Designing a minibinder for a bacterial CHC2 zinc finger protein

The binder covers a patch of strands and loops where arginines and other polar side chains lie alongside an alanine, a proline and a phenylalanine. This surface belongs to the target, a bacterial zinc finger CHC2-type domain-containing protein, and the 94-residue minibinder meets it with four strands.

Target sequence: MRYFSDDLLRRLRNQIAFIGLFNRLAWPHKRRGDQLAFLCPRCGETHSAINPRTNLARCFHCQTNFNPIDFTMSARECDFVEAVHYLAPMLPGEENLTPLE

Starting binder: NKLTKEQFEKLKKYYIDNGFTILSEYKDEDEIFFFIEPNELPNPDDEMKIFIIIERKGDKIKIDIDIDFDGDDKELPKELKKELLKVVKEILGL

In silico complex, binder last:
Amino acid sequence: MRYFSDDLLRRLRNQIAFIGLFNRLAWPHKRRGDQLAFLCPRCGETHSAINPRTNLARCFHCQTNFNPIDFTMSARECDFVEAVHYLAPMLPGEENLTPLE
Amino acid sequence: NKLTKEQFEKLKKYYIDNGFTILSEYKDEDEIFFFIEPNELPNPDDEMKIFIIIERKGDKIKIDIDIDFDGDDKELPKELKKELLKVVKEILGL
């Protein structure tokens, strides 16, 4: 039994841009041309970058890769279910996919 | 010291000439950044991504090279990092 569909999770990992997530979280970040540096939610260092091919945020200090779910969990100090609920409204067109039951 | 356009271009040329593809690059007076990957690895199933940050902080230059490697050869990223650091220092005149 799966709590969320595999398709939803794949979309959360791949279709949420970190700039949007950082802005929503009010998370410390800086532009480096077309790249972003960010405050690592795990270790607090700032040497970091986004890998656009994988949509992973990488901290150079602790050598951690964060997908948007991982990042949200660390940044908000919340669990997986809470992070998915936080992120789902950010998906393109997903705000219209939660019908009343 | 300022980080110069000449230093940036020498680093860029070095990476291109020595079998790396530059995925992203950035330069201002205080920072040089490269995101690169090797064109080939001994095991073609492996992936490697290399991040290079060079920062001017007052009178000092800070160099950080981070290699994200998913292969089994734990010595390969260590030896490559040493080589890349040596070249960065050489081009920067350090």
């Amino acid at each position: 039994m799966r709590y969320f569909s595999d398709d939803l999770l794949r979309r959360l990992r791949n279709q949420i841009a970190f700039i949007g997530l950082f802005n929503r979280l009010a998370w410390p970040h800086k532009r480096r041309g077309d790249q972003l540096a960010f405050l690592c939610p795990r270790c607090g260092e700032t040497h970091s970058a986004i890998n656009p091919r994988t949509n992973l945020a990488r901290c150079f200090h602790c050598q951690t890769n964060f997908n948007p779910i991982d990042f949200t969990m660390s940044a908000r100090e919340c669990d997986f279910v809470e992070a998915v609920h936080y992120l789902a409204p950010m998906l393109p067109g997903e705000e219209n996919l939660t019908p009343l039951e | 010291n300022k980080l110069t356009k000449e230093q940036f271009e020498k680093l860029k040329k070095y990476y291109i000439d020595n079998g790396f593809t530059i995925l992203s690059e950035y330069k201002d007076e205080d920072e040089i950044f490269f995101f690169i990957e090797p064109n080939e690895l001994p095991n073609p199933d492996d992936e490697m991504k290399i991040f290079i940050i060079i920062e001017r902080k007052g009178d000092k230059i800070k160099i950080d090279i981070d290699i994200d490697f998913d292969g089994d050869d734990k010595e390969l990223p260590k030896e490559l990092k040493k080589e890349l650091l040596k070249v960065v220092k050489e081009i920067l005149g350090l």

Every rise, fall or lack of change described here, like every structure, is computed rather than measured. Each round swaps residues in the incumbent, the best binder so far.

What happens with Phe33→Lys and Phe51→Asp? Computed binding goes down sharply. On the binder's second strand, Phe33 rests against target Arg32, Gln35 and Ala49; on its third, Phe51 covers target Ala49, Arg58 and Phe60. Charged groups probably suit this partly nonpolar patch poorly, though the variant yields no reliable model.

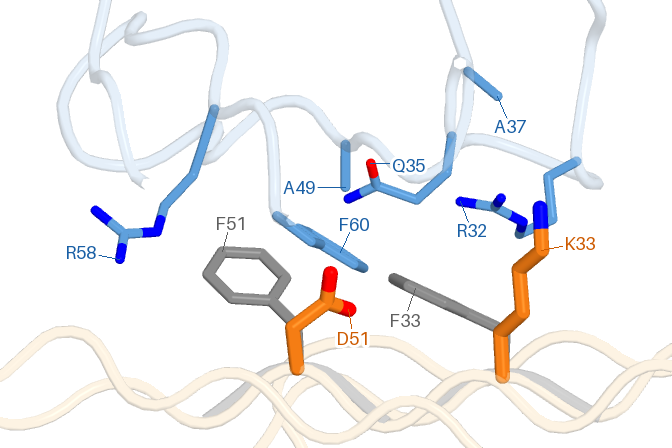
Phe33→Lys and Phe51→Asp, with old side chains gray, new ones orange, and target residues including Ala49 and Phe60 blue. Throughout, dashed lines are the polar contacts of just the one model drawn; a bond that most other predictions lack is treated as absent in the text.

How do Glu31→Arg and Phe35→Asp fare? The predicted effect is strongly negative. In the incumbent's second strand, Glu31 forms a salt bridge with target Arg32, and Phe35 lies against target Asn51 and Pro52. The new placement is uncertain, but charge repulsion and lost packing could both contribute.

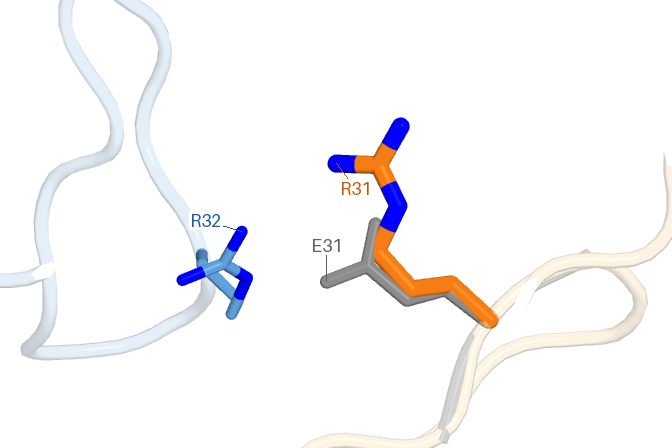
Glu31→Arg beside target Arg32.

What follows from Glu37→Asp with Asp68→Ala? Computed binding falls steeply, leaving no dependable pose. Binder Glu37 pairs with target Arg53, while Asp68, on the fourth strand, pairs with target Arg58 and hydrogen-bonds to Asn65. Alanine can make neither bond, and the shorter acid may reach its partner less easily.

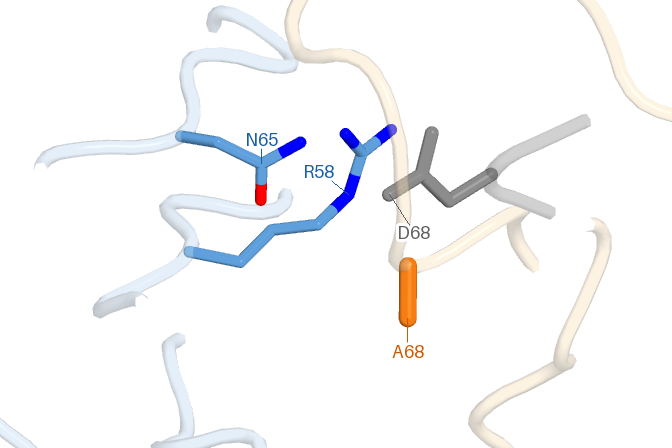
Asp68→Ala with target Arg58 and Asn65.

And Ile67→Tyr with Asp68→Asn? This round has a large negative predicted effect. Binder Ile67 only grazes target Arg58, whereas Asp68 makes a salt bridge to it that neutral asparagine cannot. The missing charge is a plausible cause, but the new contacts are unknown and the bulky tyrosine may share the blame.

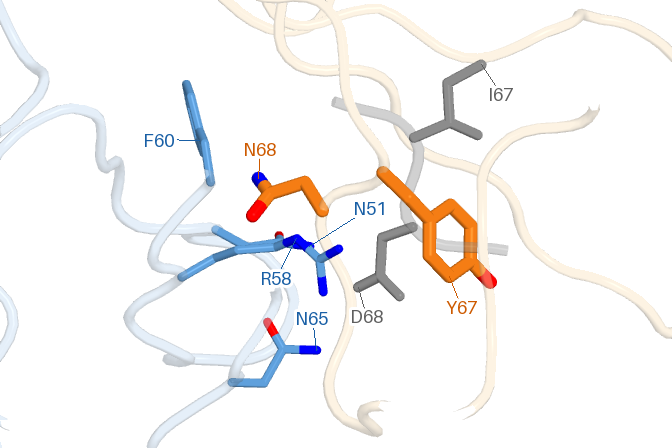
Ile67→Tyr and Asp68→Asn near target Arg58, Phe60 and Asn65.

What do Phe33→Tyr and Glu55→Tyr do? Computed binding goes down. One swap adds a hydroxyl to the ring beside target Ala49; the other replaces a third-strand acid that hydrogen-bonds to target His47. Either might disturb the fit, which cannot be modelled with confidence.

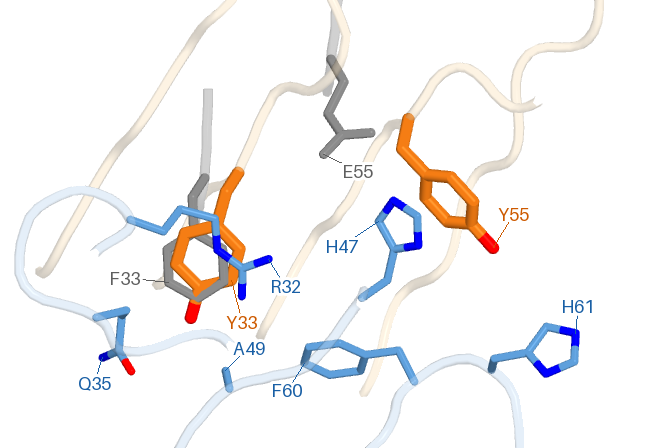
Phe33→Tyr and Glu55→Tyr with target Arg32, His47 and Ala49.

How does Phe35→Gln fare alone? Its predicted effect is negative. The incumbent's ring lies on target Asn51 and Pro52, and a flexible polar amide probably covers them less well, although its placement is unresolved.

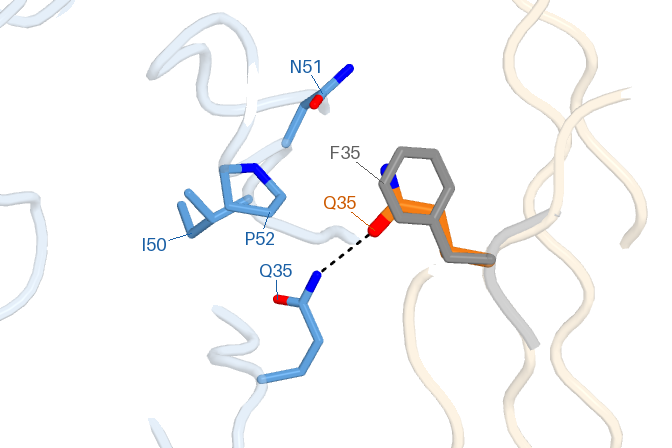
Phe35→Gln beside target Asn51 and Pro52.

What about Glu55→Gly? Computed binding drops, and the pose is uncertain. Glycine has no side chain to hydrogen-bond with target His47, and its flexibility may also loosen the binder's strand.

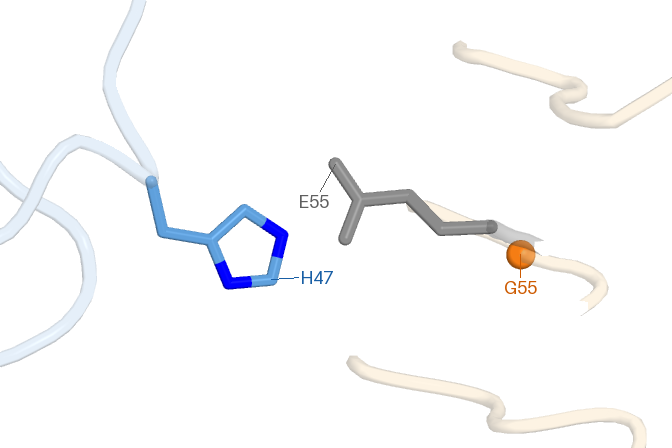
Glu55→Gly with target His47.

What comes of Tyr26→Phe? Computed binding is essentially unchanged, so the incumbent stays. Both rings at this first-strand position rest on target Arg32 and Gly33, suggesting that the hydroxyl adds little.

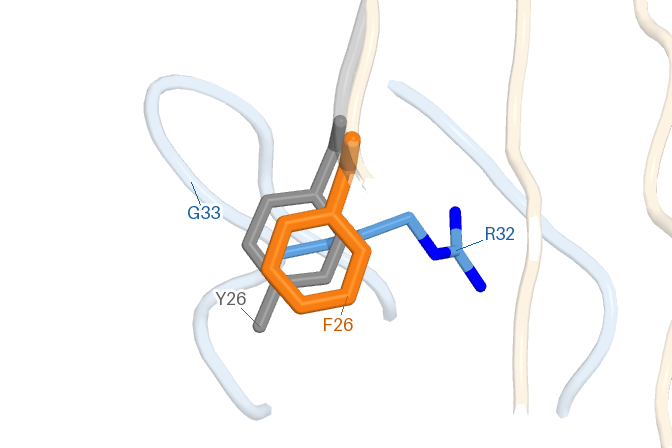
Tyr26→Phe beside target Arg32 and Gly33.

How about Phe35→Leu with Asp66→Glu? The predicted effect is negative. Binder Asp66, on the fourth strand, pairs with target Arg58, touches Phe60 and hydrogen-bonds to Gln63. Glutamate keeps that charge, and leucine remains nonpolar where the ring meets target Pro52, so shape may matter; no trustworthy pose confirms this.

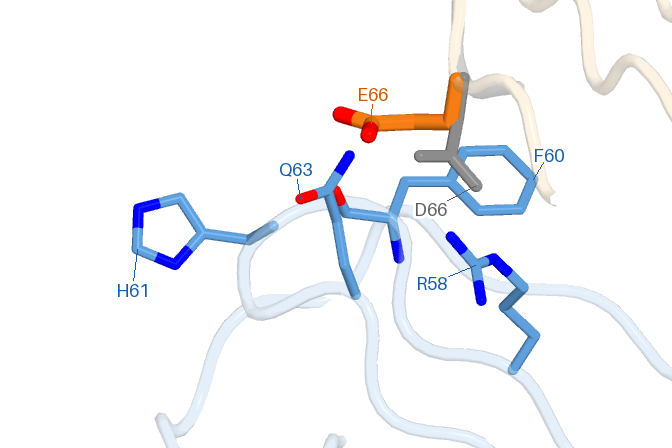
Asp66→Glu among target Arg58, Phe60 and Gln63.

What if the swaps are Phe35→Ala and Asp66→Pro? Computed binding goes far down, with no clear bound arrangement. Alanine offers little cover for target Asn51 and Pro52. Proline removes an acid paired with target Arg58 and, lacking a backbone amide hydrogen, may disrupt the binder's sheet.

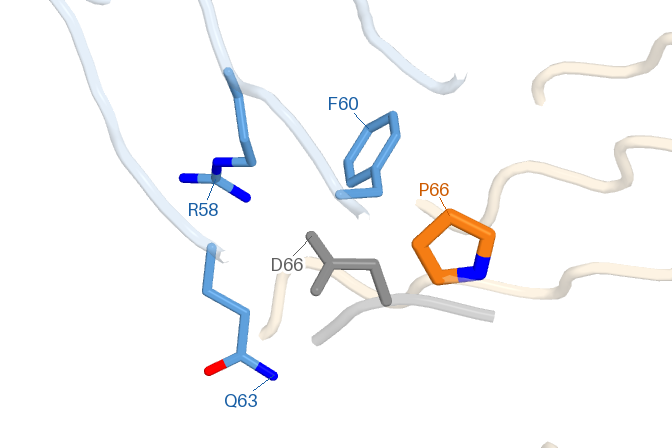
Asp66→Pro with target Arg58, Phe60 and Gln63.

What happens with Phe51→Tyr and Ile53→Leu? Computed binding goes up sharply, and both swaps enter the incumbent. The tyrosine retains the ring's contacts with target Ala49, Arg58 and Phe60. Along the same strand, leucine keeps target His47 and Phe60 and also reaches Arg32. Binder Ser24 loses its hydrogen bond to target Asp34, and binder Glu31 its packing against target Arg32. A snugger central fit may outweigh those losses, but neither swap can be credited alone.

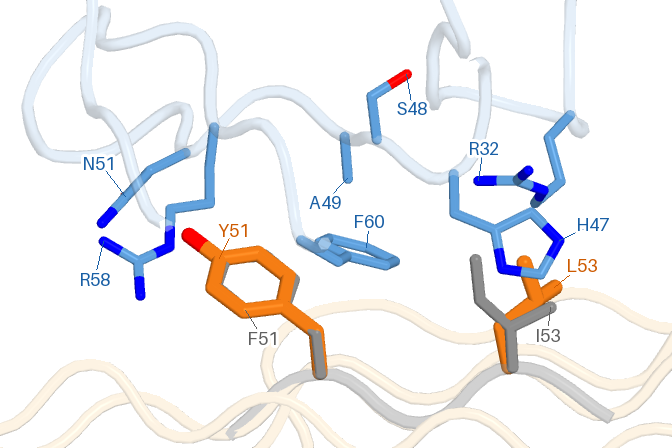
Phe51→Tyr and Ile53→Leu with target Arg32, His47, Ala49, Arg58 and Phe60.

How does Asp68→Tyr compare? The predicted effect is strongly negative. Tyrosine cannot reproduce the salt bridge to target Arg58 and may be too large to preserve the bond to Asn65. Although its position is uncertain, this single swap suggests that the small acid itself matters.

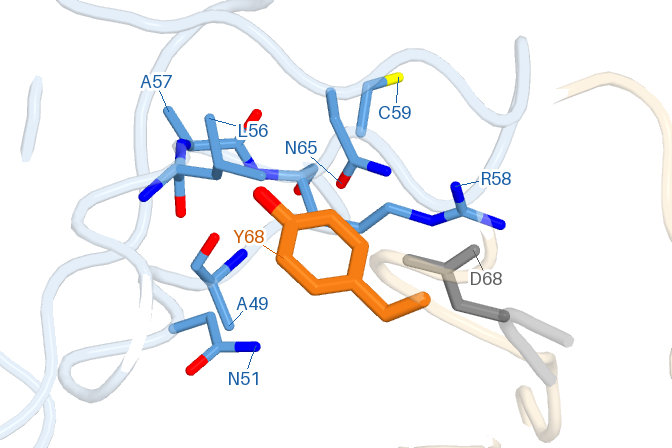
Asp68→Tyr near target Asn51, Arg58 and Asn65.

What does Lys49→Phe do? Computed binding goes up, and the swap is carried forward. The third-strand lysine holds a positive charge near target Arg53, whereas phenylalanine lies against Arg53 and Thr54, probably exchanging repulsion for packing. Elsewhere, binder Phe33 gains contact with target Phe60, and binder Lys62 takes over from Asp64 in packing against target His47.

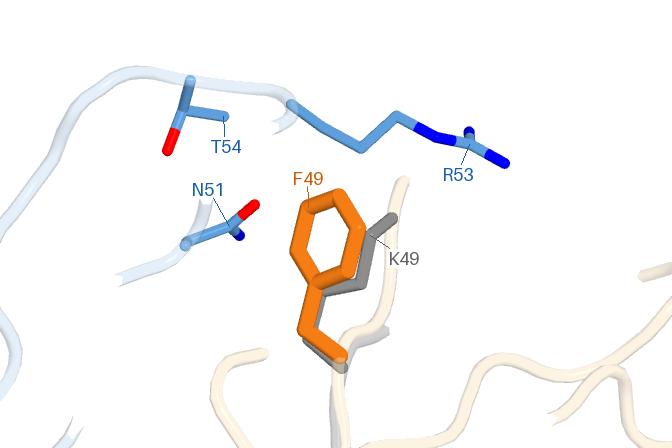
Lys49→Phe beside target Asn51, Arg53 and Thr54.

And Glu37→Asp with Glu55→Asp? Computed binding drops a long way, and the complex cannot be placed reliably. Both binder acids keep their charge but lose a methylene, perhaps straining their reach to target Arg53 and His47, respectively.

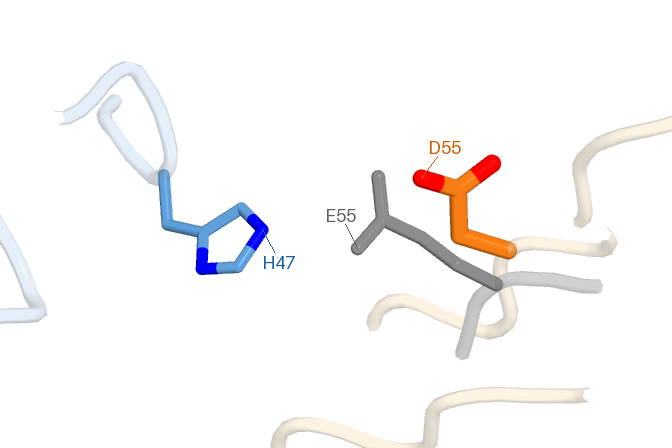
Glu55→Asp beside target His47.

What if Glu37→Asp comes with Phe49→Asn? A large negative effect is predicted. The aspartate still pairs with target Arg53, but asparagine loses that arginine and touches only Thr54. The binder shifts, gaining some contacts while its Phe33, Phe35 and Tyr51 leave target Arg32, Pro52 and Ala49, respectively. The salt bridge alone seems insufficient to hold the arrangement.

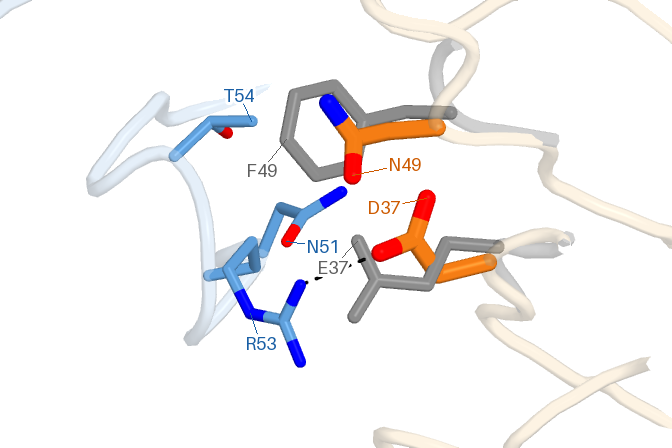
Glu37→Asp and Phe49→Asn with target Asn51, Arg53 and Thr54.

How does Leu53→Asp fare? Computed binding goes down. Aspartate gains a salt bridge to target Arg32 but gives up leucine's packing against Arg32, His47 and Phe60. Nonpolar coverage appears to be worth more here than another charge pair.

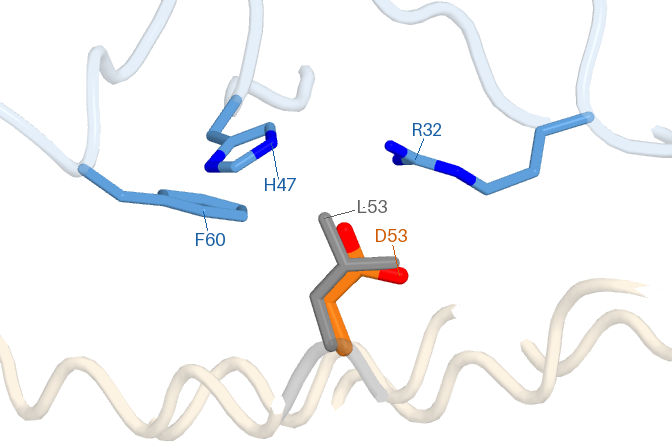
Leu53→Asp among target Arg32, His47 and Phe60.

What comes of Glu31→Leu and Glu37→Thr? Their predicted effect is heavily negative. The incumbent's acids pair with target Arg32 and Arg53, and neither replacement carries a charge. Losing both bridges is a likely explanation, though the new contacts remain unclear.

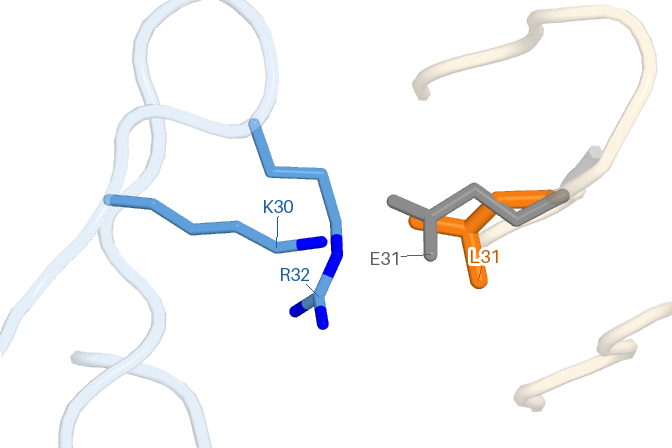
Glu31→Leu near target Lys30 and Arg32.

What about Glu37→Tyr with Asp64→Ile? The predicted effect is positive, and the pair joins the incumbent. Tyrosine trades the salt bridge with target Arg53 for packing against it. On the fourth strand, isoleucine gives up a hydrogen bond to target His47 and rests on both His47 and Phe60, the latter already touched by the aspartate. Aromatic rings often suit arginine, and isoleucine suits strands, so either swap or both could be responsible.

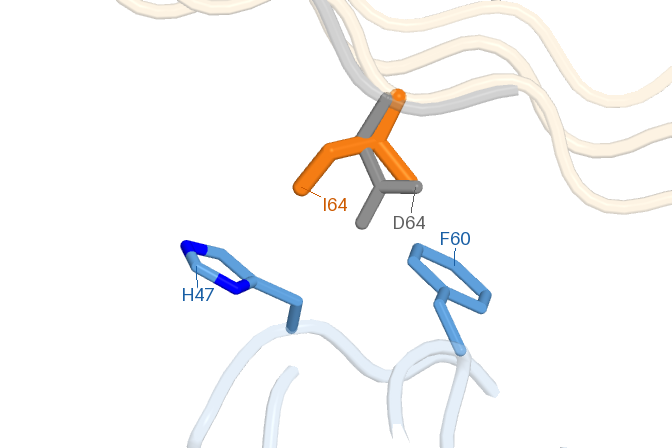
Asp64→Ile beside target His47 and Phe60.

How do Tyr26→Asp and Asp68→Glu compare? Computed binding falls sharply. Yet binder Asp26 still touches target Arg32 and Gly33, adding a hydrogen bond to the glycine's backbone, and binder Glu68 keeps the links to target Arg58 and Asn65. The contacts do not explain this result.

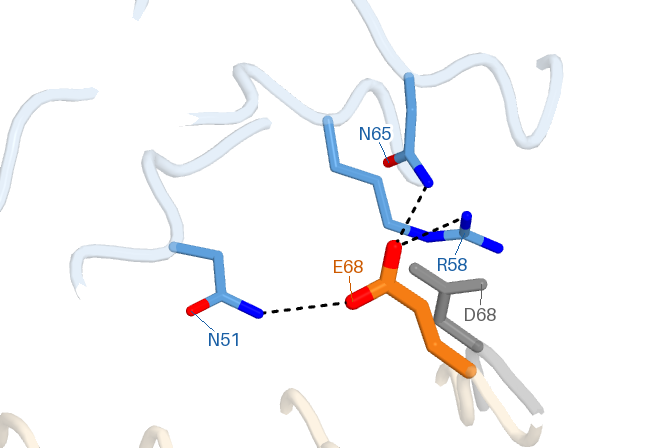
Asp68→Glu with target Asn51, Arg58 and Asn65.

The best design of the series combines Phe51→Tyr, Ile53→Leu, Lys49→Phe, Glu37→Tyr and Asp64→Ile. Its computed binding is far above the starting binder's, and its interface is predicted with confidence.

Final binder: NKLTKEQFEKLKKYYIDNGFTILSEYKDEDEIFFFIYPNELPNPDDEMFIYILIERKGDKIKIIIDIDFDGDDKELPKELKKELLKVVKEILGL

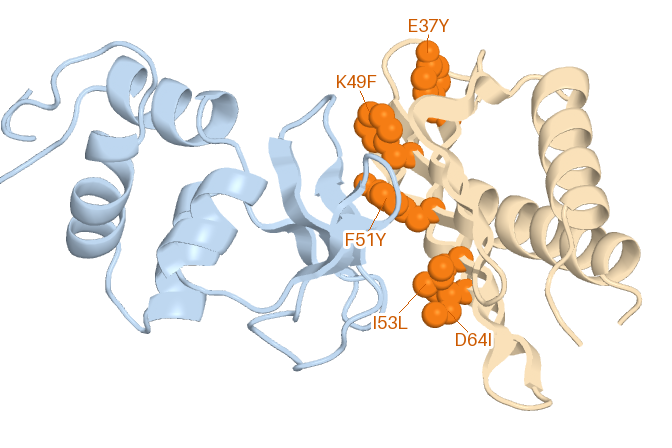
The whole final complex, with the target pale blue, the binder pale orange, and side chains that differ from the start as orange spheres.

What does this target want from a binder? The predictions favor a sheet bearing aromatic and nonpolar side chains. Binder Phe33 and Tyr51 cover target Ala49 and Phe60, binder Leu53 and Ile64 meet target His47 and Phe60, and binder Phe35 rests on target Asn51 and Pro52. Binder Tyr37 and Phe49 lie against target Arg53, while either tyrosine or phenylalanine serves at binder position 26.

They also favor well-placed acids on the binder: Asp66 and Asp68 for target Arg58, Glu55 for target His47, and Glu31 for target Lys30 and Arg32. Single swaps argue against lysine at binder position 49, aspartate at 53, glutamine at 35, glycine at 55 and tyrosine at 68. Paired swaps suggest, less directly, avoiding charges in place of the central rings and changes in the length of the interface acids.